Design review of a minibinder against a GNAT family acetyltransferase

The target was an acetyltransferase of the GNAT family, whose members transfer acetyl groups from acetyl-CoA. The site was a largely nonpolar helical surface, dotted with polar side chains and bordered by loops.

Target sequence: MSVDPALPAVSGSAFDPDPVPDIAAPRIVAFEPGHANAAIALILHVQNVEAGVAIPLDAQPELLDIARHFTETGGGFWVALDAAGQVVGTIGLQLKAPGVAVMKKFFVAAAWRGAGKGCASRLFAVLLARARQQRVATLLLDTPAVATRSHAFYRRHGFVEIAAHELPVRHDFPDRDSLLFRLDLPRG

Starting binder, 65 residues: MSREEYLEKTAEILVQIFRYNKKNGDKSSPEEFVKDFDELLKIYGLDSIDEEKVKELFYKKVSKN

Predicted starting complex, target first:
């Protein structure tokens, strides 16, 4: 049973109409407790409504204490905000071992996916900056095998697919119907 | 899935968040809680009729507990 489809938006080539002053690219900010309700709602909606996988909130302890599971590992959690301050995207970084991190909870609202939106790319850029700051050498993720738009995004950003026996750390990825990806980061 | 199932699942997400917050000491009324999600529901492609139906489902579900 597929239980955790991570469905980040395909990266936008920047299609943006000529300046419409009230169209704003999403602003990426570090997670704060006031974002929790909206971030959780977005994630559950993508999982339970869009993907049709019944994953209740109380089965996702990382969402019940985001700071503990992301920020306090040395990673971070970020949200994308629209012009009204509504959460339209999420991304999380979890440090697992010296030089090894996992990217999780990468979700973008449907209206903010695709070319010209920039939401997924902006979220990933902030996470990557944090990973480099924390001297991460290996960034890992899992994604549903059917999420072909996500696969294209990851490959375009230098991720390569790996087999489970190639994992450098023990990690409980969803196993069935998931692919594992790795990005090696140069030492800076 | 049917439109009705879609709205039911959306309301159930709000119920789960509301109940978790209440369990952890949040004193917001159901009405105060739902106002925080008005704009979010529009982002999910719901028109104003669908949004009101989600709110009605939410209120019905939380009043049973």
């Amino acid at each position: 049973m597929s239980v955790d489809p991570a469905l980040p938006a395909v990266s936008g080539s920047a299609f943006d109409p000529d300046p419409v002053p009230d169209i704003a690219a999403p602003r990426i900010v570090a997670f704060e407790p006031g974002h929790a309700n909206a971030a959780i709602a977005l994630i559950l909606h993508v999982q339970n409504v869009e993907a049709g996988v019944a994953i209740p909130l109380d089965a996702q302890p990382e969402l019940l204490d985001i700071a503990r599971h992301f920020t306090e590992t040395g990673g971070g959690f970020w949200v994308a905000l629209d012009a009204a301050g509504q959460v339209v995207g999420t991304i999380g970084l979890q440090l697992k071992a010296p030089g090894v991190a996992v990217m999780k909870k990468f979700f973008v609202a449907a209206a903010w996916r695709g070319a010209g939106k920039g939401c997924a790319s902006r979220l990933f850029a902030v996470l990557l900056a944090r990973a480099r700051q924390q001297r991460v050498a290996t960034l890992l993720l899992d994604t549903p095998a059917v999420a072909t738009r996500s696969h294209a995004f990851y490959r375009r950003h230098g991720f390569v697919e790996i087999a489970a026996h190639e994992l450098p750390v023990r990690h409980d990825f969803p196993d069935r119907d998931s692919l594992l990806f790795r990005l090696d980061l140069p030492r800076g | 899935m049917s439109r009705e199932e879609y709205l039911e699942k959306t309301a159930e997400i709000l119920v789960q968040i509301f109940r978790y917050n209440k369990k952890n000491g949040d004193k917001s009324s159901p009405e105060e809680f739902v106002k925080d999600f008005d704009e979010l529901l529009k982002i999910y492609g719901l028109d104003s009729i669908d949004e009101e139906k989600v709110k009605e489902l939410f209120y019905k579900k939380v009043s049973k507990n």

The binder's first two helices met the target helix spanning Asn37 to Val49, with target Leu57 and Leu64 on one flank and Gln86 on the other. All structures and binding effects described here were computed, and none was measured in a laboratory. Each trial altered the best design so far, called the incumbent, and changes were carried forward only where stated.

Trial 1 combined I13F in the first helix, where isoleucine touched target Leu44 and His45, with F37L in the second, where phenylalanine touched target Asn37 and Ala41. The pair was predicted to diminish binding sharply. No reliable bound arrangement emerged, so contacts could not explain the loss.

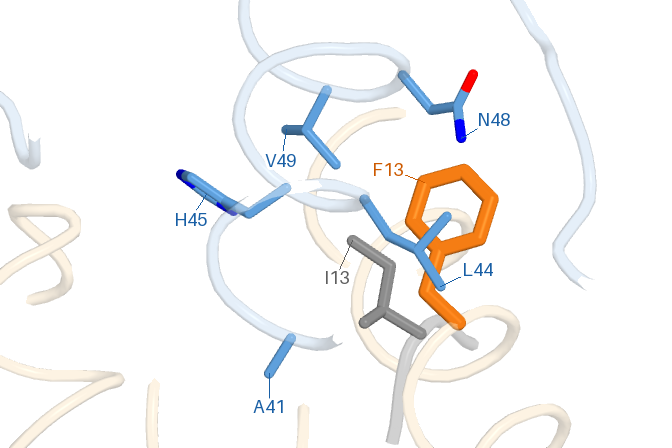
I13F beside target Leu44 and His45, with the old side chain in gray, the new one in orange and target residues in blue. These views use one predicted model apiece and draw its polar contacts as dashes; some don't hold up in repeat predictions, and the text doesn't count them.

Trial 2 made I13M and I17H in the first helix, replacing isoleucines that lay against target Leu44 and His45, and against Asn37, Ile40 and Ala41, respectively. Predicted binding diminished greatly. The methionine touched target Asn48 instead, while the histidine kept the old neighbors and added a hydrogen bond to Asn37. That bond probably could not make up for losing compact nonpolar packing.

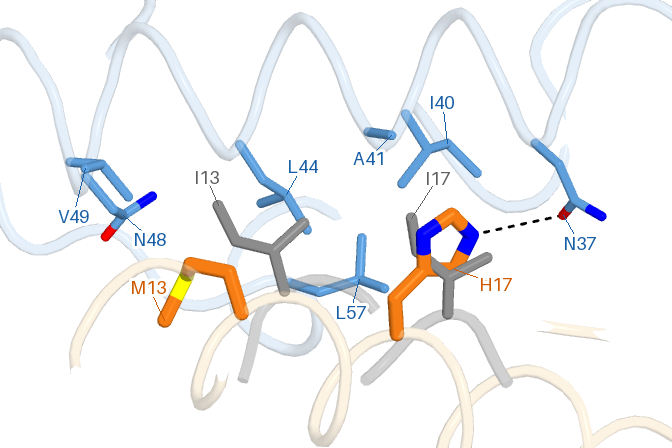
I17H and I13M with target Asn37, Ile40, Ala41, Leu44 and Asn48.

Trial 3 introduced Y6K and N21K in the first helix. The tyrosine had touched target Val49 and hydrogen-bonded to His45, and the asparagine had bonded to target Asn37. Predicted binding held steady. The lysines reached Val49 and Asn37 without either hydrogen bond, suggesting that neither bond was essential.

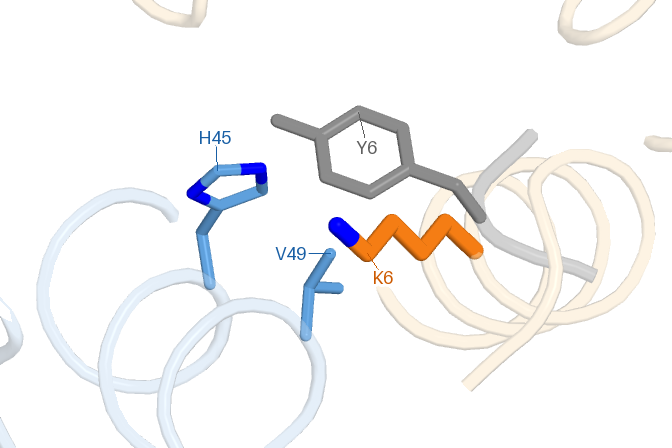
Y6K with target His45 and Val49.

In trial 4, L40V shortened a second-helix leucine that grazed target Ala38, Ala41, Gln86 and Val87. Binding was predicted to stay about the same. Valine still brushed Ala38 and Gln86, and there had apparently been little packing to lose.

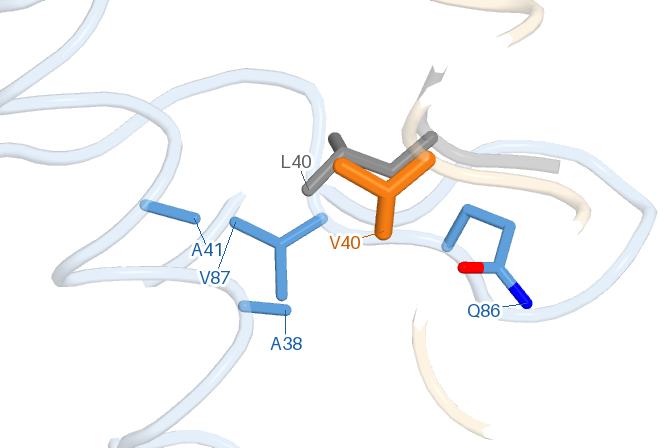
L40V with target Ala38, Ala41, Gln86 and Val87.

Trial 5 made L14I at a first-helix position with no consistent target contact. It was predicted to boost binding and entered the incumbent. Isoleucine also stayed off the target, but binder Ile13 gained contact with target Ala41, while binder Phe37 lost target Asn37. The benefit was presumably indirect, perhaps through the way the binder's helices settled together.

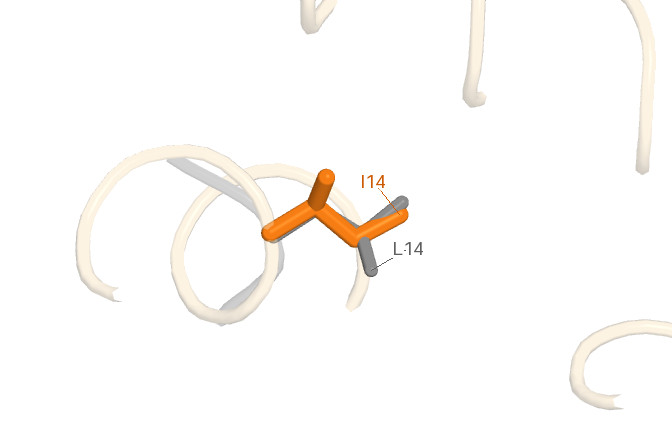
L14I, with no target residue near enough to be drawn.

Trial 6 paired E39K and L40V in the second helix, where glutamate touched target Gln86 and leucine now rested on target Ala38. Predicted binding was essentially unchanged. Lysine kept the Gln86 contact, and valine only skimmed the surface. Charge seemed unimportant beside that neutral glutamine.

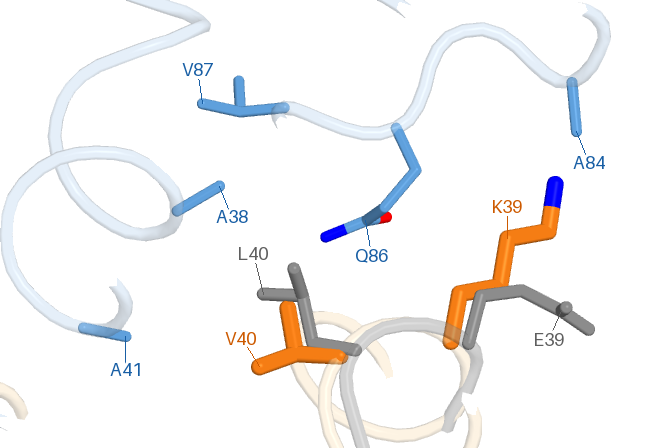
L40V and E39K with target Ala38, Ala41 and Gln86.

Trial 7, N21S, replaced the asparagine that hydrogen-bonded to target Asn37. The change was predicted to diminish binding. Serine made no lasting contact. Since lysine had been tolerated here, reaching Asn37 probably mattered more than bonding to it.

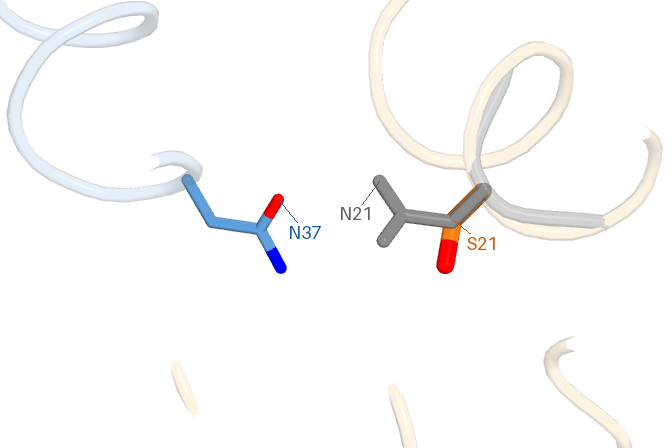
N21S with target Asn37.

Trial 8 made Q16I and Y20V in the first helix. The glutamine had touched target Pro56 and Leu57, the tyrosine Leu57 and Leu64, and they had hydrogen-bonded to the backbones of Leu57 and Leu64, respectively. Together the changes diminished predicted binding. Isoleucine met target Leu44 and Leu57, and valine kept the tyrosine's neighbors. Neither side chain could hydrogen-bond, a plausible cost, although binder Asn24 took over the bond to Leu64.

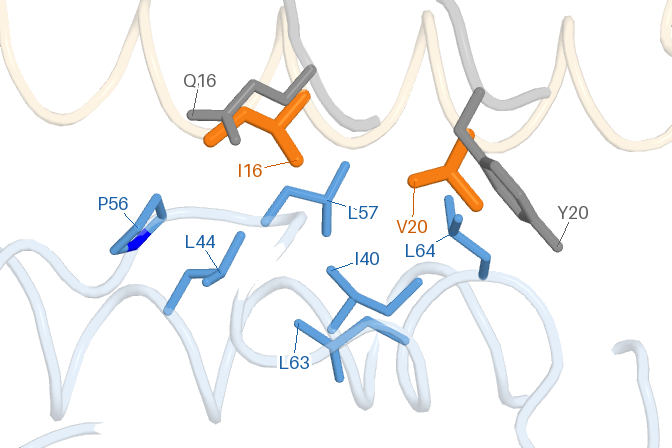
Y20V and Q16I with target Leu44, Pro56, Leu57 and Leu64.

Trial 9 placed K9P in the first helix and Y44G in the second. The lysine had touched target Val49, while the tyrosine had lain against target Leu42 and His45 and bonded to the backbones of Ala41 and Leu42. Binding was predicted to diminish steeply. Both replacements made only glancing contact. Proline and glycine also tend to destabilize helices, so either could have been responsible.

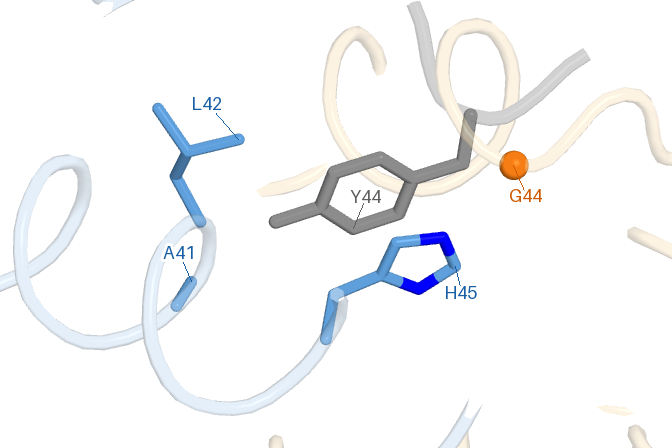
Y44G with target Ala41, Leu42 and His45.

Trial 10 combined K9F, at the lysine beside target Val49, with I13N, at the isoleucine covering target Ala41, Leu44 and His45. This diminished modelled binding. Phenylalanine retained Val49, while asparagine hydrogen-bonded to target Asn48 and the Leu44 backbone but left Ala41 and His45. As in trial 2, new polar bonds seemed a poor exchange for isoleucine's packing.

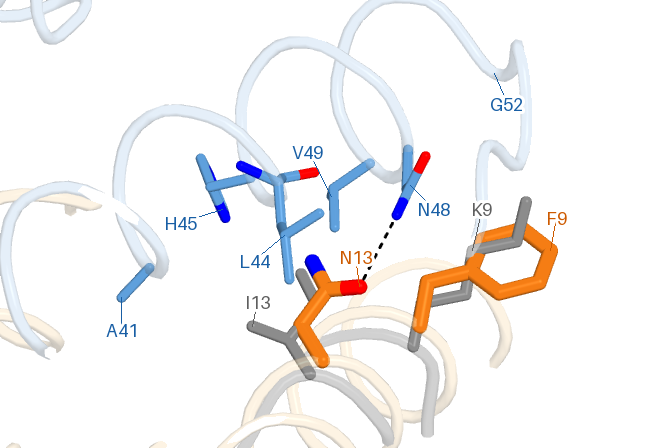
I13N and K9F with target Ala41, Leu44, His45, Asn48 and Val49.

Trial 11 made Y20L and Y44L. Both tyrosines had hydrogen-bonded to the target backbone, the first lying against target Leu57 and Leu64, the second against Leu42 and His45. The pair was predicted to boost binding, and both changes were kept. Binder Leu20 retained both target leucines, binder Leu44 retained His45, and binder Leu40 gained target Ala41. Leucine's nonpolar, helix-friendly side chain may have outweighed the lost bonds, though neither change was tested alone.

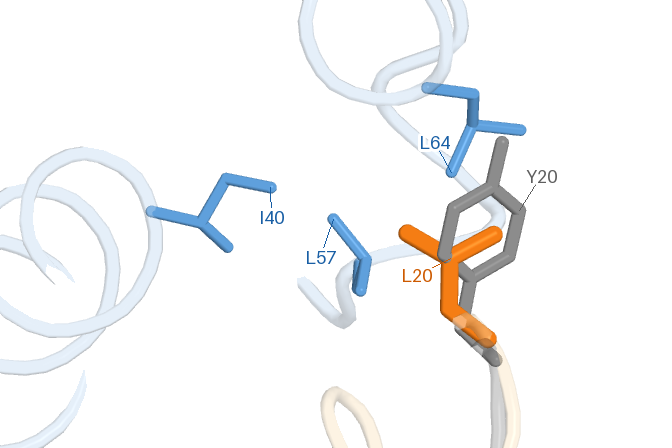
Y20L with target Ile40, Leu57 and Leu64.

Trial 12 joined M1L, at the terminal methionine touching target Val49, with N21D, at the asparagine bonded to target Asn37. Computed binding was greatly diminished. Both interactions survived, although binder Ile43 lost target Trp112, so the contacts offered little explanation. Partly burying aspartate's charge was one possible cost.

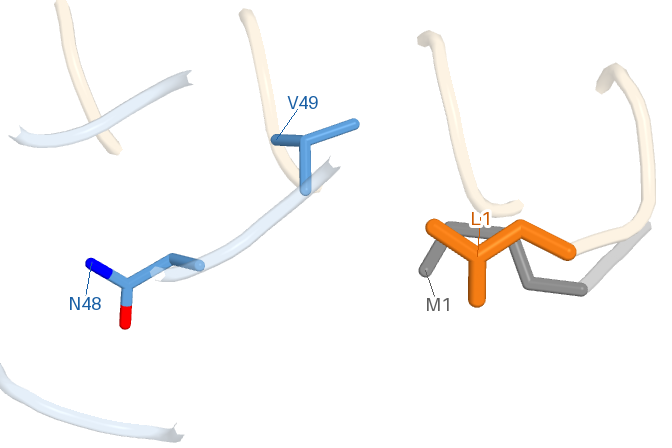
M1L with target Asn48 and Val49.

Trial 13 made Y6M, at the tyrosine touching target Val49 and bonded to His45, and L46Y, at a loop leucine with no regular target contact. A boost in binding was predicted, and both changes entered the incumbent. Methionine kept Val49, while binder Tyr46 and Thr10 each packed against and hydrogen-bonded to target His45. Fuller engagement of that histidine was the likely benefit of the pair.

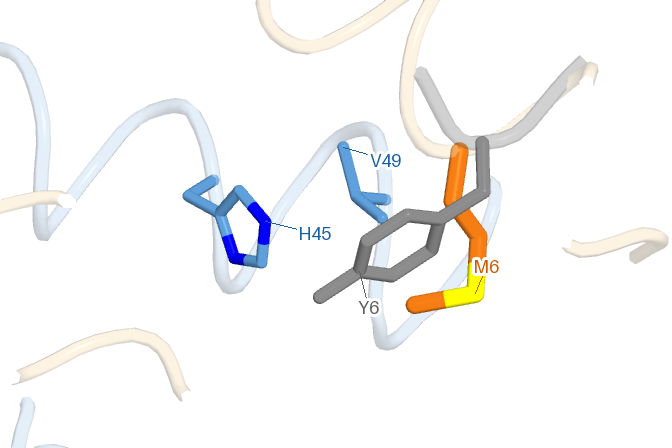
Y6M with target His45 and Val49.

Trial 14 tried L20M and L40F, at leucines touching target Leu57 and Leu64, and Ala38 and Ala41, respectively. Predicted binding stayed level. Methionine added target Ile40, and phenylalanine traded Ala38 for His45, on which binder Thr10 and Tyr46 loosened their hold. Gains and losses may have cancelled.

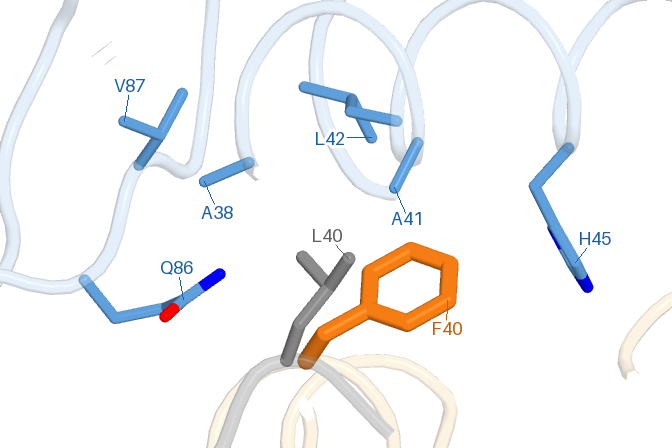
L40F with target Ala38, Ala41 and His45.

Trial 15 applied F37L alone, removing the ring that lay against target Asn37 and Ala41. No appreciable effect on binding was predicted. Leucine had no persistent target contact, so the ring appeared dispensable. This pointed to I13F as the likelier problem in trial 1, although the incumbent had since changed.

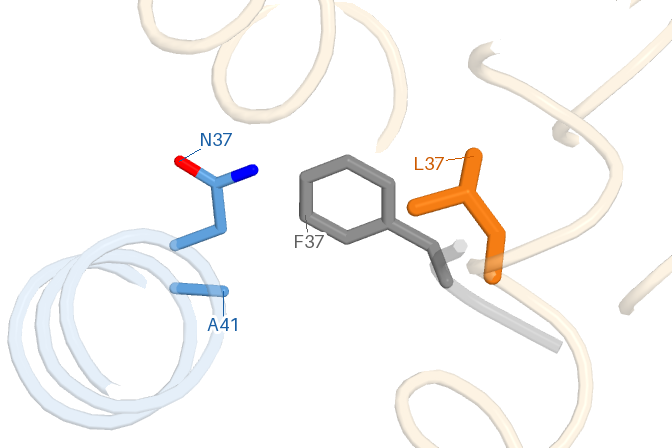
F37L with target Asn37 and Ala41.

In trial 16, L20F replaced the leucine resting on target Leu57 and Leu64. It left predicted binding much as it was. Phenylalanine touched the same pair, suggesting that this patch accepted several large nonpolar shapes.

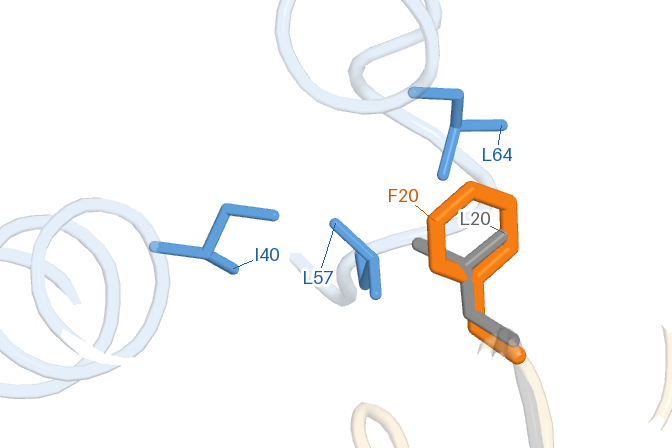
L20F with target Ile40, Leu57 and Leu64.

Trial 17 made K9L, at a lysine that by then only brushed target Asn48 and Val49. The effect on modelled binding was neutral. Leucine settled against Val49, but extra packing there apparently counted for little.

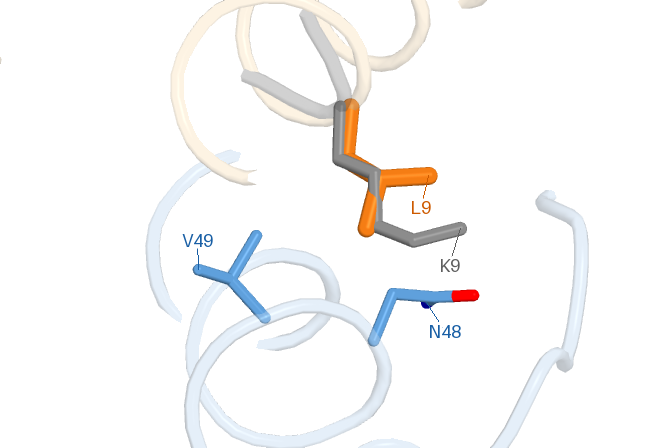
K9L with target Asn48 and Val49.

The best design was the incumbent from trial 13, carrying Y6M, L14I, Y20L, Y44L and L46Y. Together these changes were predicted to boost binding greatly over the start, and the interface was modelled with confidence.

Final binder: MSREEMLEKTAEIIVQIFRLNKKNGDKSSPEEFVKDFDELLKILGYDSIDEEKVKELFYKKVSKN

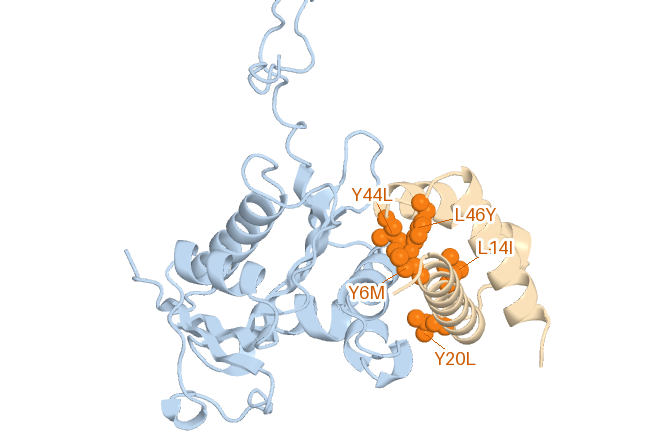
The final complex, with the target in pale blue, the binder in pale orange and side chains that differ from the start as orange spheres.

Overall, the predictions favored compact nonpolar packing on the target helix, with isoleucine at binder position 13 over target Ala41, Leu44 and His45, and at 17 over target Asn37, Ile40 and Ala41. Isoleucine at 14 helped without touching the target. They also favored surrounding target His45 with binder Thr10, Leu44 and Tyr46, while binder Met1 and Met6 covered target Val49. On the flank, binder Gln16 bonded to the backbone of target Leu57, and leucine or a similarly large nonpolar residue at position 20 suited target Leu57 and Leu64. Asparagine at 21 had the reach to meet target Asn37. Binder positions 9, 37, 39 and 40 allowed some variation.

The predictions disfavored serine at binder position 21. On the less certain evidence of paired changes, they also argued against replacing the isoleucines at 13 and 17, even to gain hydrogen bonds, and against Q16I with Y20V, M1L with N21D, and proline or glycine within the contacting helices.